# Side-chain replacements in a nanobody directed at a DUF4254 protein

The starting design was a nanobody (VHH) modelled against a largely helical site on a DUF4254 domain-containing protein from Cytophagia, of which the sequence shown may be a single domain. Every structure described here was computed, and each reported effect on binding rests on a calculated assessment of the interface, not on an experiment.

Target sequence: MEITDVPENETDERILHTLELIRRWHNVLAMHQNAPEPSELAIAQYTDLITELTAKLAELIEARYGLTLELKPAKPKQTA

Starting nanobody: EVQLVESGGGLVQAGGSLRLSCVASGITISSRLMAWYRQPPGNERDWVATIYKKFTDYADSVKGRFTVSRDNAKNTLYLQMNSLEPEDTATYYCWDDDSEIWGQGTLVTVSS

This is the structural model for those sequences.
Amino acid sequence: MEITDVPENETDERILHTLELIRRWHNVLAMHQNAPEPSELAIAQYTDLITELTAKLAELIEARYGLTLELKPAKPKQTA
Amino acid sequence: EVQLVESGGGLVQAGGSLRLSCVASGITISSRLMAWYRQPPGNERDWVATIYKKFTDYADSVKGRFTVSRDNAKNTLYLQMNSLEPEDTATYYCWDDDSEIWGQGTLVTVSS
């Protein structure tokens, strides 16, 4: 994982790690969505996973910075 | 009190295998987001592998050689390391996301 090397505390490390996991598993989700014969089960499992991790990321950011994040669906190209 | 205790490190020849263990207390590890990191001598800590529920992921440098798993009955996280190379030399740390606890680390030295 290649992230910035100056996190200030453990919550900063959790934010960076959670974001990297979202990035990596979103790439796996995209692979399934673009497969010639897509697996609906795999797509659903990784979609749920990304949703859970995105909610965790929002909680961490709120705790760290006193912000509230509103999660909105991305502009449609492929289901995320 | 949450504690993670790594073990299983040591000196191994290149091409060899080791299995690291991380025994947890104060938490039940099933379904938790947990990870292995490593810190090579004189370098920053690098992510190695993550497990969350049934999902795993690996750094490109270790994919295909390392396997993360857990034994819920023993409350233990494992890292099976095969085809070890000198560049795998590092102190390996177990990490639990929710508690933000690191283990104290176990040293792996891979000789050429």

Residues are numbered sequentially along each chain, without an antibody numbering scheme. At the outset, CDR2 lay across the target's Arg24, Trp25 and the stretch from Gln45 to Glu52. The nanobody's framework met target His17 and Arg24, and Leu33 of CDR1 rested on target Leu21. In CDR3, Trp95 lay against target Arg14 and His17, while Asp97, Asp98 and Glu100 clustered around the same arginine. Every replacement was made in the nanobody, and each mutant was compared with the parent sequence, meaning the best design up to that point.

1. The first mutant changed Asp97 to Phe in CDR3. The aspartate had formed salt bridges with target Arg14 and Lys56, and had also packed against Arg14 and hydrogen-bonded to it through the backbone. The replacement was expected to enhance affinity, and the mutant became the parent sequence. Phe97 kept the backbone bond and lay against both basic residues, while framework Tyr37 gained a hydrogen bond to target Glu13 and packing with His17. Arginine and lysine have long nonpolar stems, and covering these was probably worth more than pairing with their charges.

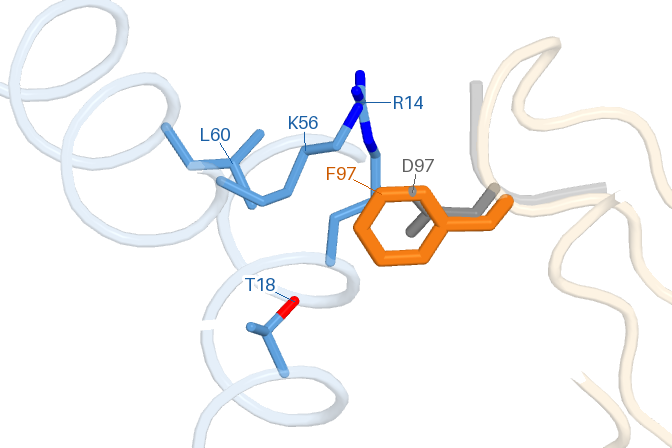
Asp97 to Phe, with the old side chain in gray, the new one in orange, and target Arg14, Thr18, Lys56 and Leu60 in blue. Each close-up shows one of several predicted models, with close polar atoms joined by dashes; the text goes by what most predictions agree on, which may be fewer bonds.

2. In CDR2, Tyr52 to Phe removed a hydroxyl from a residue that touched target Trp25, Leu49 and Glu52 and hydrogen-bonded to that glutamate. The mutant was predicted to bind far worse, and no reliable complex emerged. Since the ring was retained, the hydroxyl's bond to the target was the likely missing element.

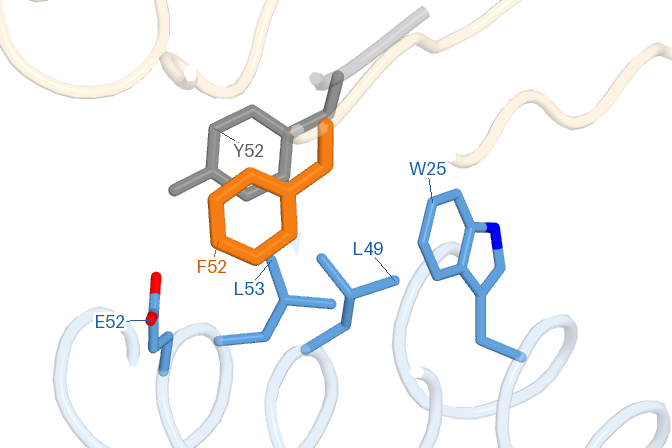
Tyr52 to Phe, beside target Trp25, Leu49, Glu52 and Leu53.

3. This mutant combined Lys53 to Arg, Tyr58 to Phe and Trp95 to Ile. Lys53 had paired with target Glu52, the backbone of Tyr58 had bonded to Arg24, and Trp95 had covered Arg14 and His17. The predicted effect was strongly negative, leaving the nanobody's placement uncertain. Losing the broad indole ring was a plausible cause, although the replacements were not tested separately.

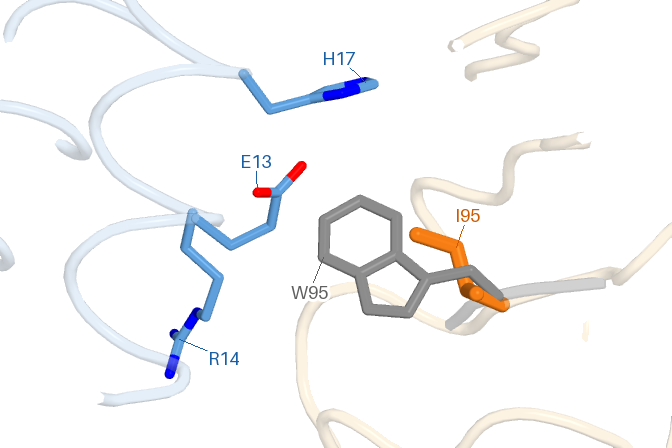
Trp95 to Ile, overlaid on the parent's pose, near target Glu13, Arg14 and His17.

4. Leu33 to Ile, Tyr58 to His and Phe97 to Trp were introduced together. The original residues had contacted target Leu21, Arg24, and the Arg14 and Lys56 pair, respectively. The modelled interface improved, and all three replacements were carried forward. Ile33 now touched target Lys56, whereas His58 only grazed Arg24. Trp97 still lay against Arg14 and Lys56, but also reached target Leu60 and hydrogen-bonded to Thr18. The larger ring with its NH donor offered a likely explanation, though this mutant alone could not establish it.

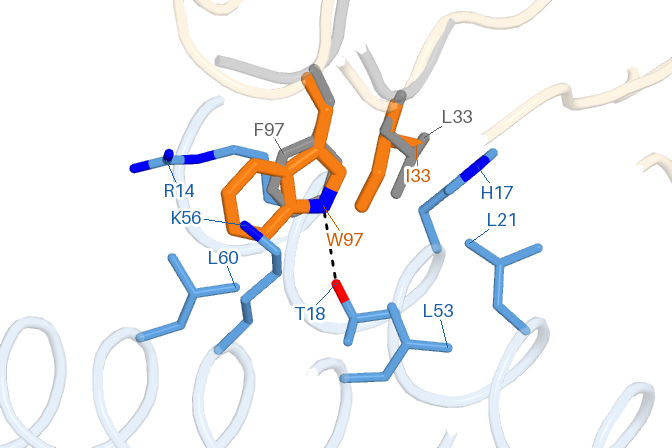
Phe97 to Trp and Leu33 to Ile, among target Arg14, His17, Thr18, Leu21, Leu53, Lys56 and Leu60.

5. The next replacements were Lys53 to Thr, Thr56 to Ser and Asp98 to Tyr. The lysine had formed a salt bridge with target Glu52, while the other two had merely brushed Trp25 and Arg14, respectively. The mutant was expected to be a much weaker binder and could not be positioned with confidence. Either the lost charge pair or the added bulk at position 98 might have contributed.

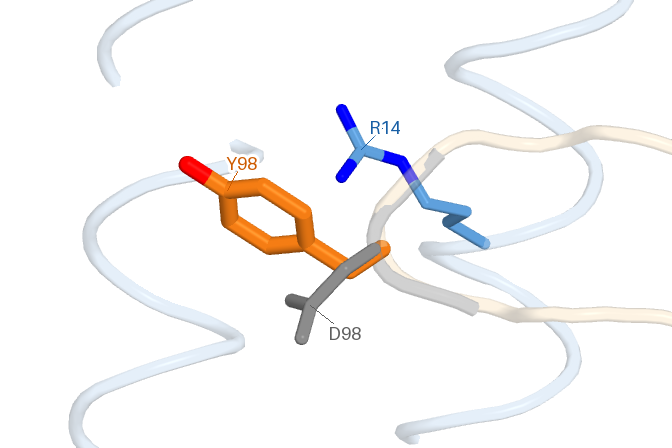
Asp98 to Tyr, superimposed on the parent's pose, beside target Arg14.

6. Glu100 to Tyr altered a CDR3 residue that packed against target Arg14 and formed a salt bridge with it, but also sat near the like charge of Glu10. This was expected to reduce affinity. The tyrosine lay against target Glu10 and Glu13 instead of Arg14, and the nanobody's Thr50 lost its packing with His17. Relief of the repulsion apparently did not repay the lost arginine contact.

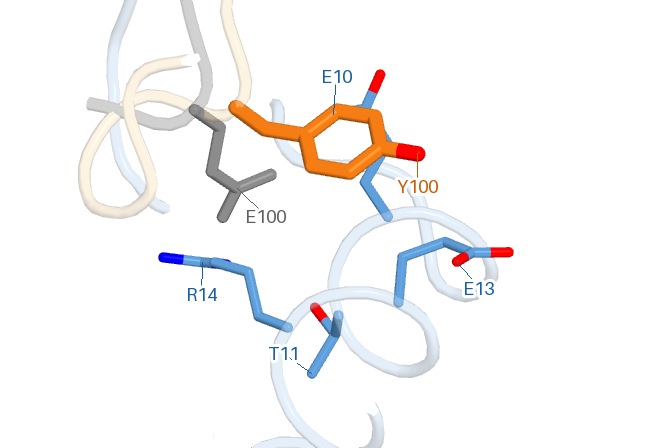
Glu100 to Tyr, with target Glu10, Thr11, Glu13 and Arg14.

7. Lys54 of CDR2, which lay against target Gln45 and hydrogen-bonded to it, was changed to Thr. The modelled interface deteriorated. Threonine made no persistent contact with the target, presumably because it was too short to reach the glutamine.

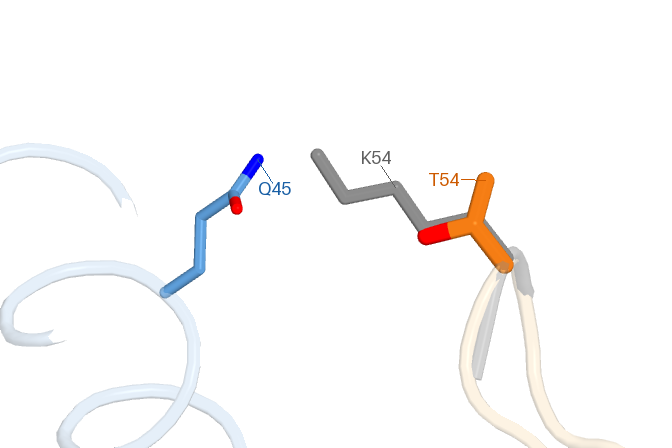
Lys54 to Thr, next to target Gln45.

8. Adjacent CDR2 residues were exchanged at once: Tyr52 to Glu, Lys53 to Glu and Lys54 to Phe. The tyrosine had touched target Trp25, Leu49 and Leu53, both it and Lys53 had bonded to target Glu52, and Lys54 had engaged Gln45. Predicted binding was far worse, with no dependable binding mode. Placing carboxylates beside the target's glutamate probably turned attraction into repulsion, on top of the loss of tyrosine packing.

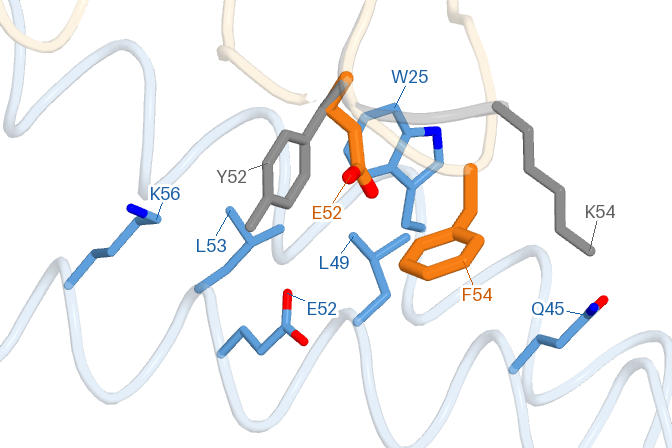
Tyr52 to Glu and Lys54 to Phe, laid onto the parent's pose, with target Trp25, Gln45, Leu49, Glu52, Leu53 and Lys56.

9. Lys53 to Ile, Asp57 to Leu and Glu100 to His each removed a salt bridge, to target Glu52, Arg24 and Arg14, respectively. Asp57 had also rested on Arg24 and Trp25. The mutant was expected to be a weaker binder. Ile53 found no steady partner, Leu57 packed against target Leu21, Arg24 and Trp25, and His100 lay against Glu10 and Glu13, hydrogen-bonding to the latter. Elsewhere the nanobody gained some contacts, including Ile33 with target Leu21, but these additions seemingly failed to offset the lost charge pairs.

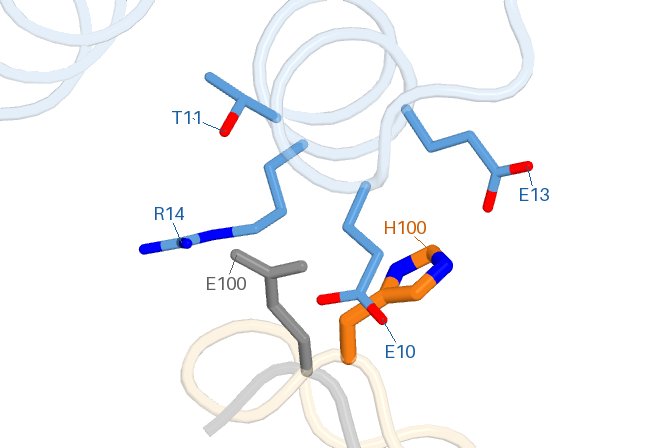
Glu100 to His, near target Glu10, Thr11, Glu13 and Arg14.

10. Trp97 to Phe reversed a single replacement from mutant 4. The tryptophan had touched target Arg14, Lys56 and Leu60 and hydrogen-bonded to Thr18. The predicted effect was large and negative. Phe97 contacted Arg14, His17 and Lys56 but engaged neither Leu60 nor Thr18, and the nanobody's Ile33 lost its contact with Lys56. This suggested that the indole's reach and hydrogen bond had been central to the gain in mutant 4.

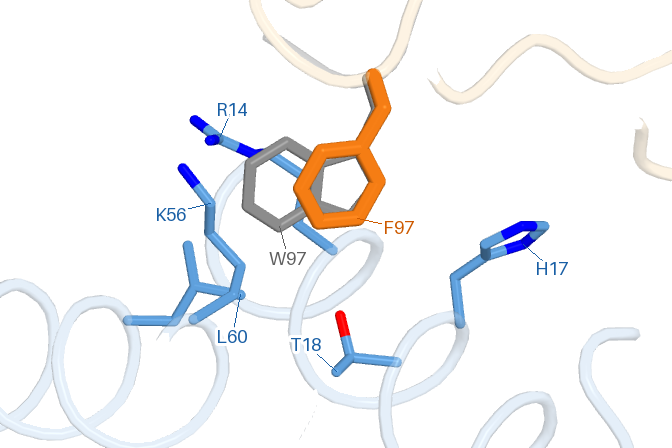
Trp97 to Phe, surrounded by target Arg14, His17, Thr18, Lys56 and Leu60.

11. This mutant carried His58 to Asn, Asp98 to Asn and Glu100 to Leu. His58 and Asp98 had made only marginal contact with target Arg24 and Arg14, respectively, while Glu100 had paired with Arg14 close to the like-charged Glu10. The combination was predicted to bind better and became the parent sequence. Asn58 and Asn98 formed backbone hydrogen bonds to Arg24 and Arg14, respectively, and Leu100 packed against target Val6, Glu10 and Arg14. Leucine may have removed the repulsion while still covering the arginine, but the gain could not be assigned to one replacement. Thr50 again lost its packing with target His17, so that loss was unlikely to explain mutant 6.

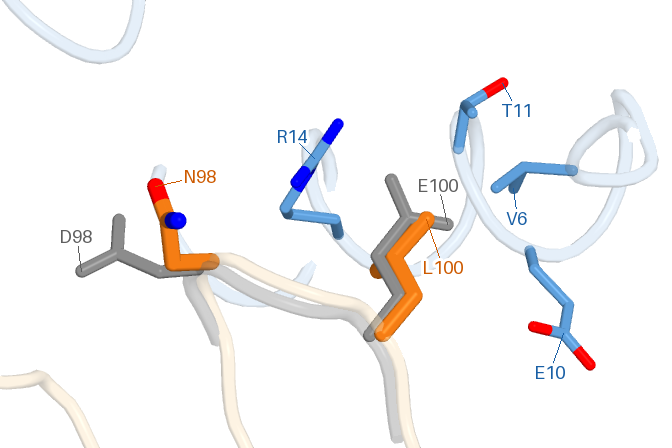
Glu100 to Leu and Asp98 to Asn, with target Val6, Glu10, Thr11 and Arg14.

12. Trp97 to Phe was made in the new parent, where the tryptophan bonded to target Thr18 and, through its backbone, to Arg14, while packing against Arg14, Lys56 and Leu60. Affinity was expected to fall sharply, and the model yielded no trustworthy complex. The dependence on the indole appeared to persist despite the neighbouring changes.

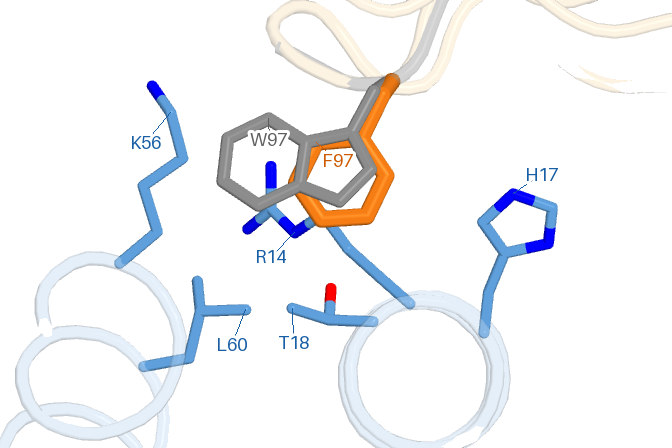
Trp97 to Phe, overlaid on the parent's pose, with target Arg14, His17, Thr18, Lys56 and Leu60.

13. Asn98 to Ala shortened a residue whose backbone hydrogen-bonded to target Arg14. Predicted affinity was essentially unchanged, and the parent was retained. Alanine made the same bond, indicating that the asparagine side chain contributed little.

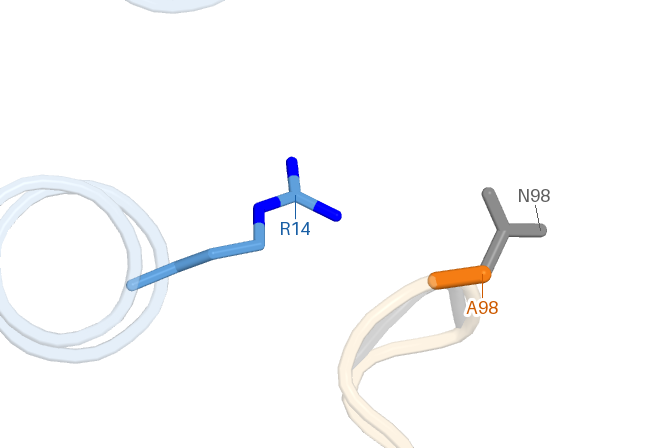
Asn98 to Ala, beside target Arg14.

14. Leu100, which lay against target Val6, Glu10 and Arg14, was changed to Tyr. The mutant was predicted to bind worse. Tyr100 touched Glu10, Glu13 and Arg14 and hydrogen-bonded to Glu13, but no longer met Val6, while the nanobody's Tyr52 exchanged target Leu53 for Trp25. The aromatic ring probably fitted less well than leucine, even with an added polar bond.

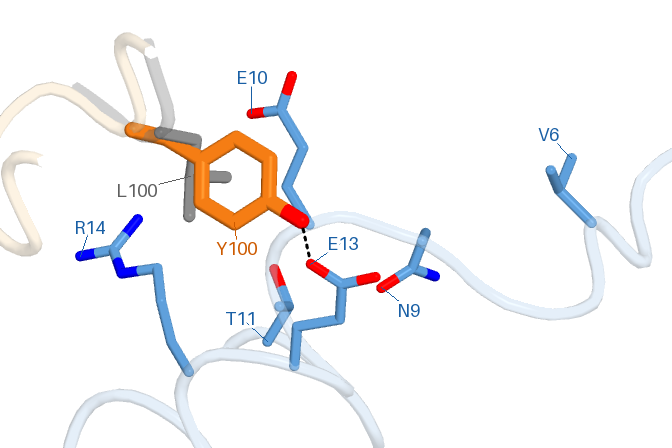
Leu100 to Tyr, among target Val6, Asn9, Glu10, Thr11, Glu13 and Arg14.

15. Phe55 to Leu affected the CDR2 ring seated among target Trp25, Gln45, Tyr46 and Leu49. The modelled interface deteriorated markedly, and the nanobody had no well-defined placement. Leucine, though hydrophobic, presumably lacked the size and flat face suited to this partly aromatic pocket.

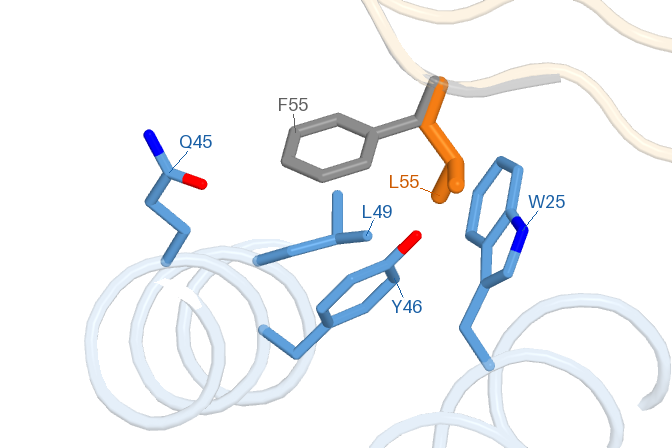
Phe55 to Leu, superimposed on the parent's pose, with target Trp25, Gln45, Tyr46 and Leu49.

16. Tyr52 to Phe, Trp97 to Phe and Leu100 to Tyr were combined. Tyr52 had bonded to target Glu52 and touched Leu49 and Leu53, Trp97 had spanned Arg14, Thr18, Lys56 and Leu60, and Leu100 had covered Val6, Glu10 and Arg14. The mutant was expected to be a far weaker binder, and its orientation remained unresolved. Each replacement had been unfavourable alone, and there was no sign of compensation among them.

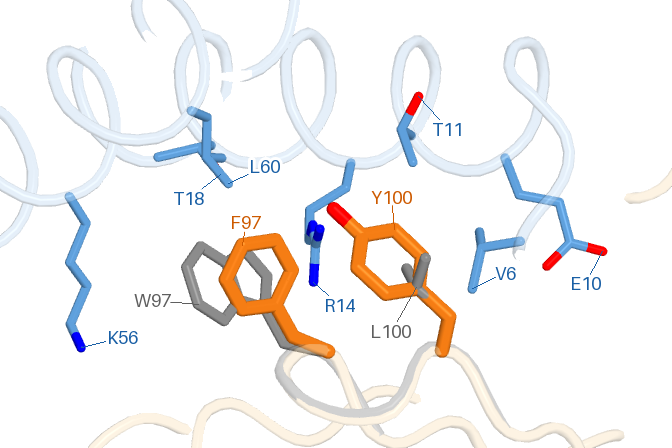
Trp97 to Phe and Leu100 to Tyr, laid onto the parent's pose, with target Val6, Glu10, Thr11, Arg14, Thr18, Lys56 and Leu60.

17. Another mutant joined Phe55 to Leu, Trp97 to Phe and Asn98 to Ala. Phe55 had occupied the pocket at target Trp25 and Tyr46, Trp97 had reached from Arg14 and Thr18 to Leu60, and Asn98 had made a backbone bond to Arg14. The predicted effect was severely negative, without a credible docked arrangement. As the alanine had been neutral alone, the two aromatic replacements were the probable cause.

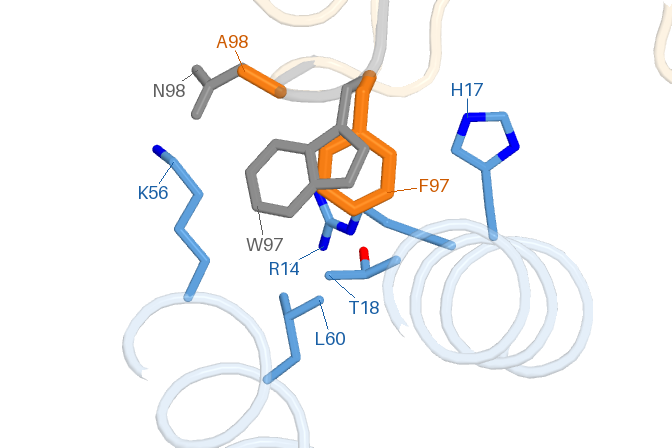
Trp97 to Phe and Asn98 to Ala, overlaid on the parent's pose, near target Arg14, His17, Thr18, Lys56 and Leu60.

18. Leu100 to Val shortened the side chain lying against target Val6, Glu10 and Arg14. This was expected to reduce affinity greatly. Valine touched only Arg14, and framework Lys63 came close to the like-charged target Arg24. Hydrophobicity alone thus seemed insufficient, with leucine's length needed to reach Val6 and Glu10.

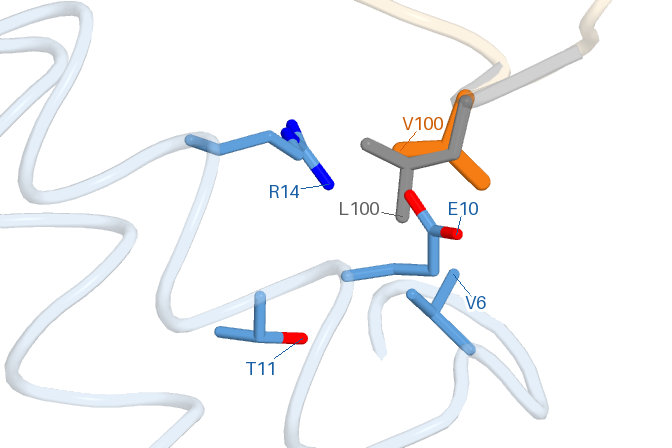
Leu100 to Val, with target Val6, Glu10, Thr11 and Arg14.

The best design overall was mutant 11, which differed from the start by Leu33 to Ile, Tyr58 to Asn, Asp97 to Trp, Asp98 to Asn and Glu100 to Leu. It was predicted to bind far better than the starting nanobody, although confidence in its modelled interface was only moderate.

Final nanobody: EVQLVESGGGLVQAGGSLRLSCVASGITISSRIMAWYRQPPGNERDWVATIYKKFTDNADSVKGRFTVSRDNAKNTLYLQMNSLEPEDTATYYCWDWNSLIWGQGTLVTVSS

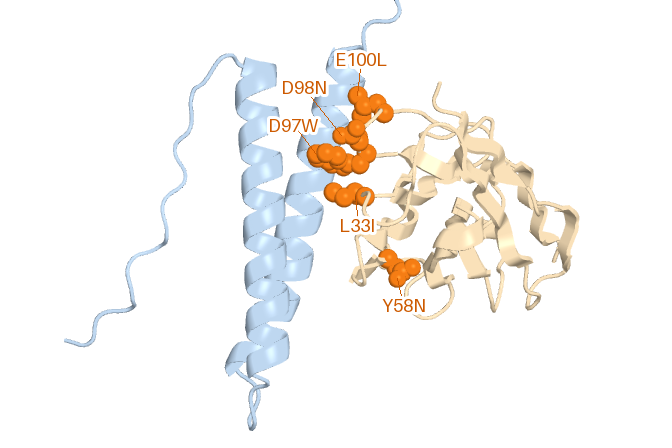
The final complex, with the target in pale blue, the nanobody in pale orange, and side chains that differ from the start as orange spheres.

The predictions favoured an interface carried by CDR2 and CDR3. In CDR3, they preferred tryptophan at position 97, covering target Arg14, Lys56 and Leu60 and bonding to Thr18, and leucine at 100, reaching Val6 and Glu10. Position 98 acted through its backbone and accepted either asparagine or alanine. In CDR2, they favoured tyrosine at 52 for its bond to target Glu52, a long polar side chain such as lysine at 54 for Gln45, and phenylalanine at 55 for the pocket at Trp25 and Tyr46. The nanobody's Lys53, Asp57 and Trp95 also seemed worth keeping, although they were changed only in combinations, and the separate value of Ile33 and Asn58 remained unknown. The models argued against smaller side chains at 54, 55 and 97, loss of the hydroxyl at 52, valine or tyrosine at 100, and probably acidic residues facing target Glu52. Around target Arg14, they favoured well-fitted, largely nonpolar packing over the original cluster of negative charges.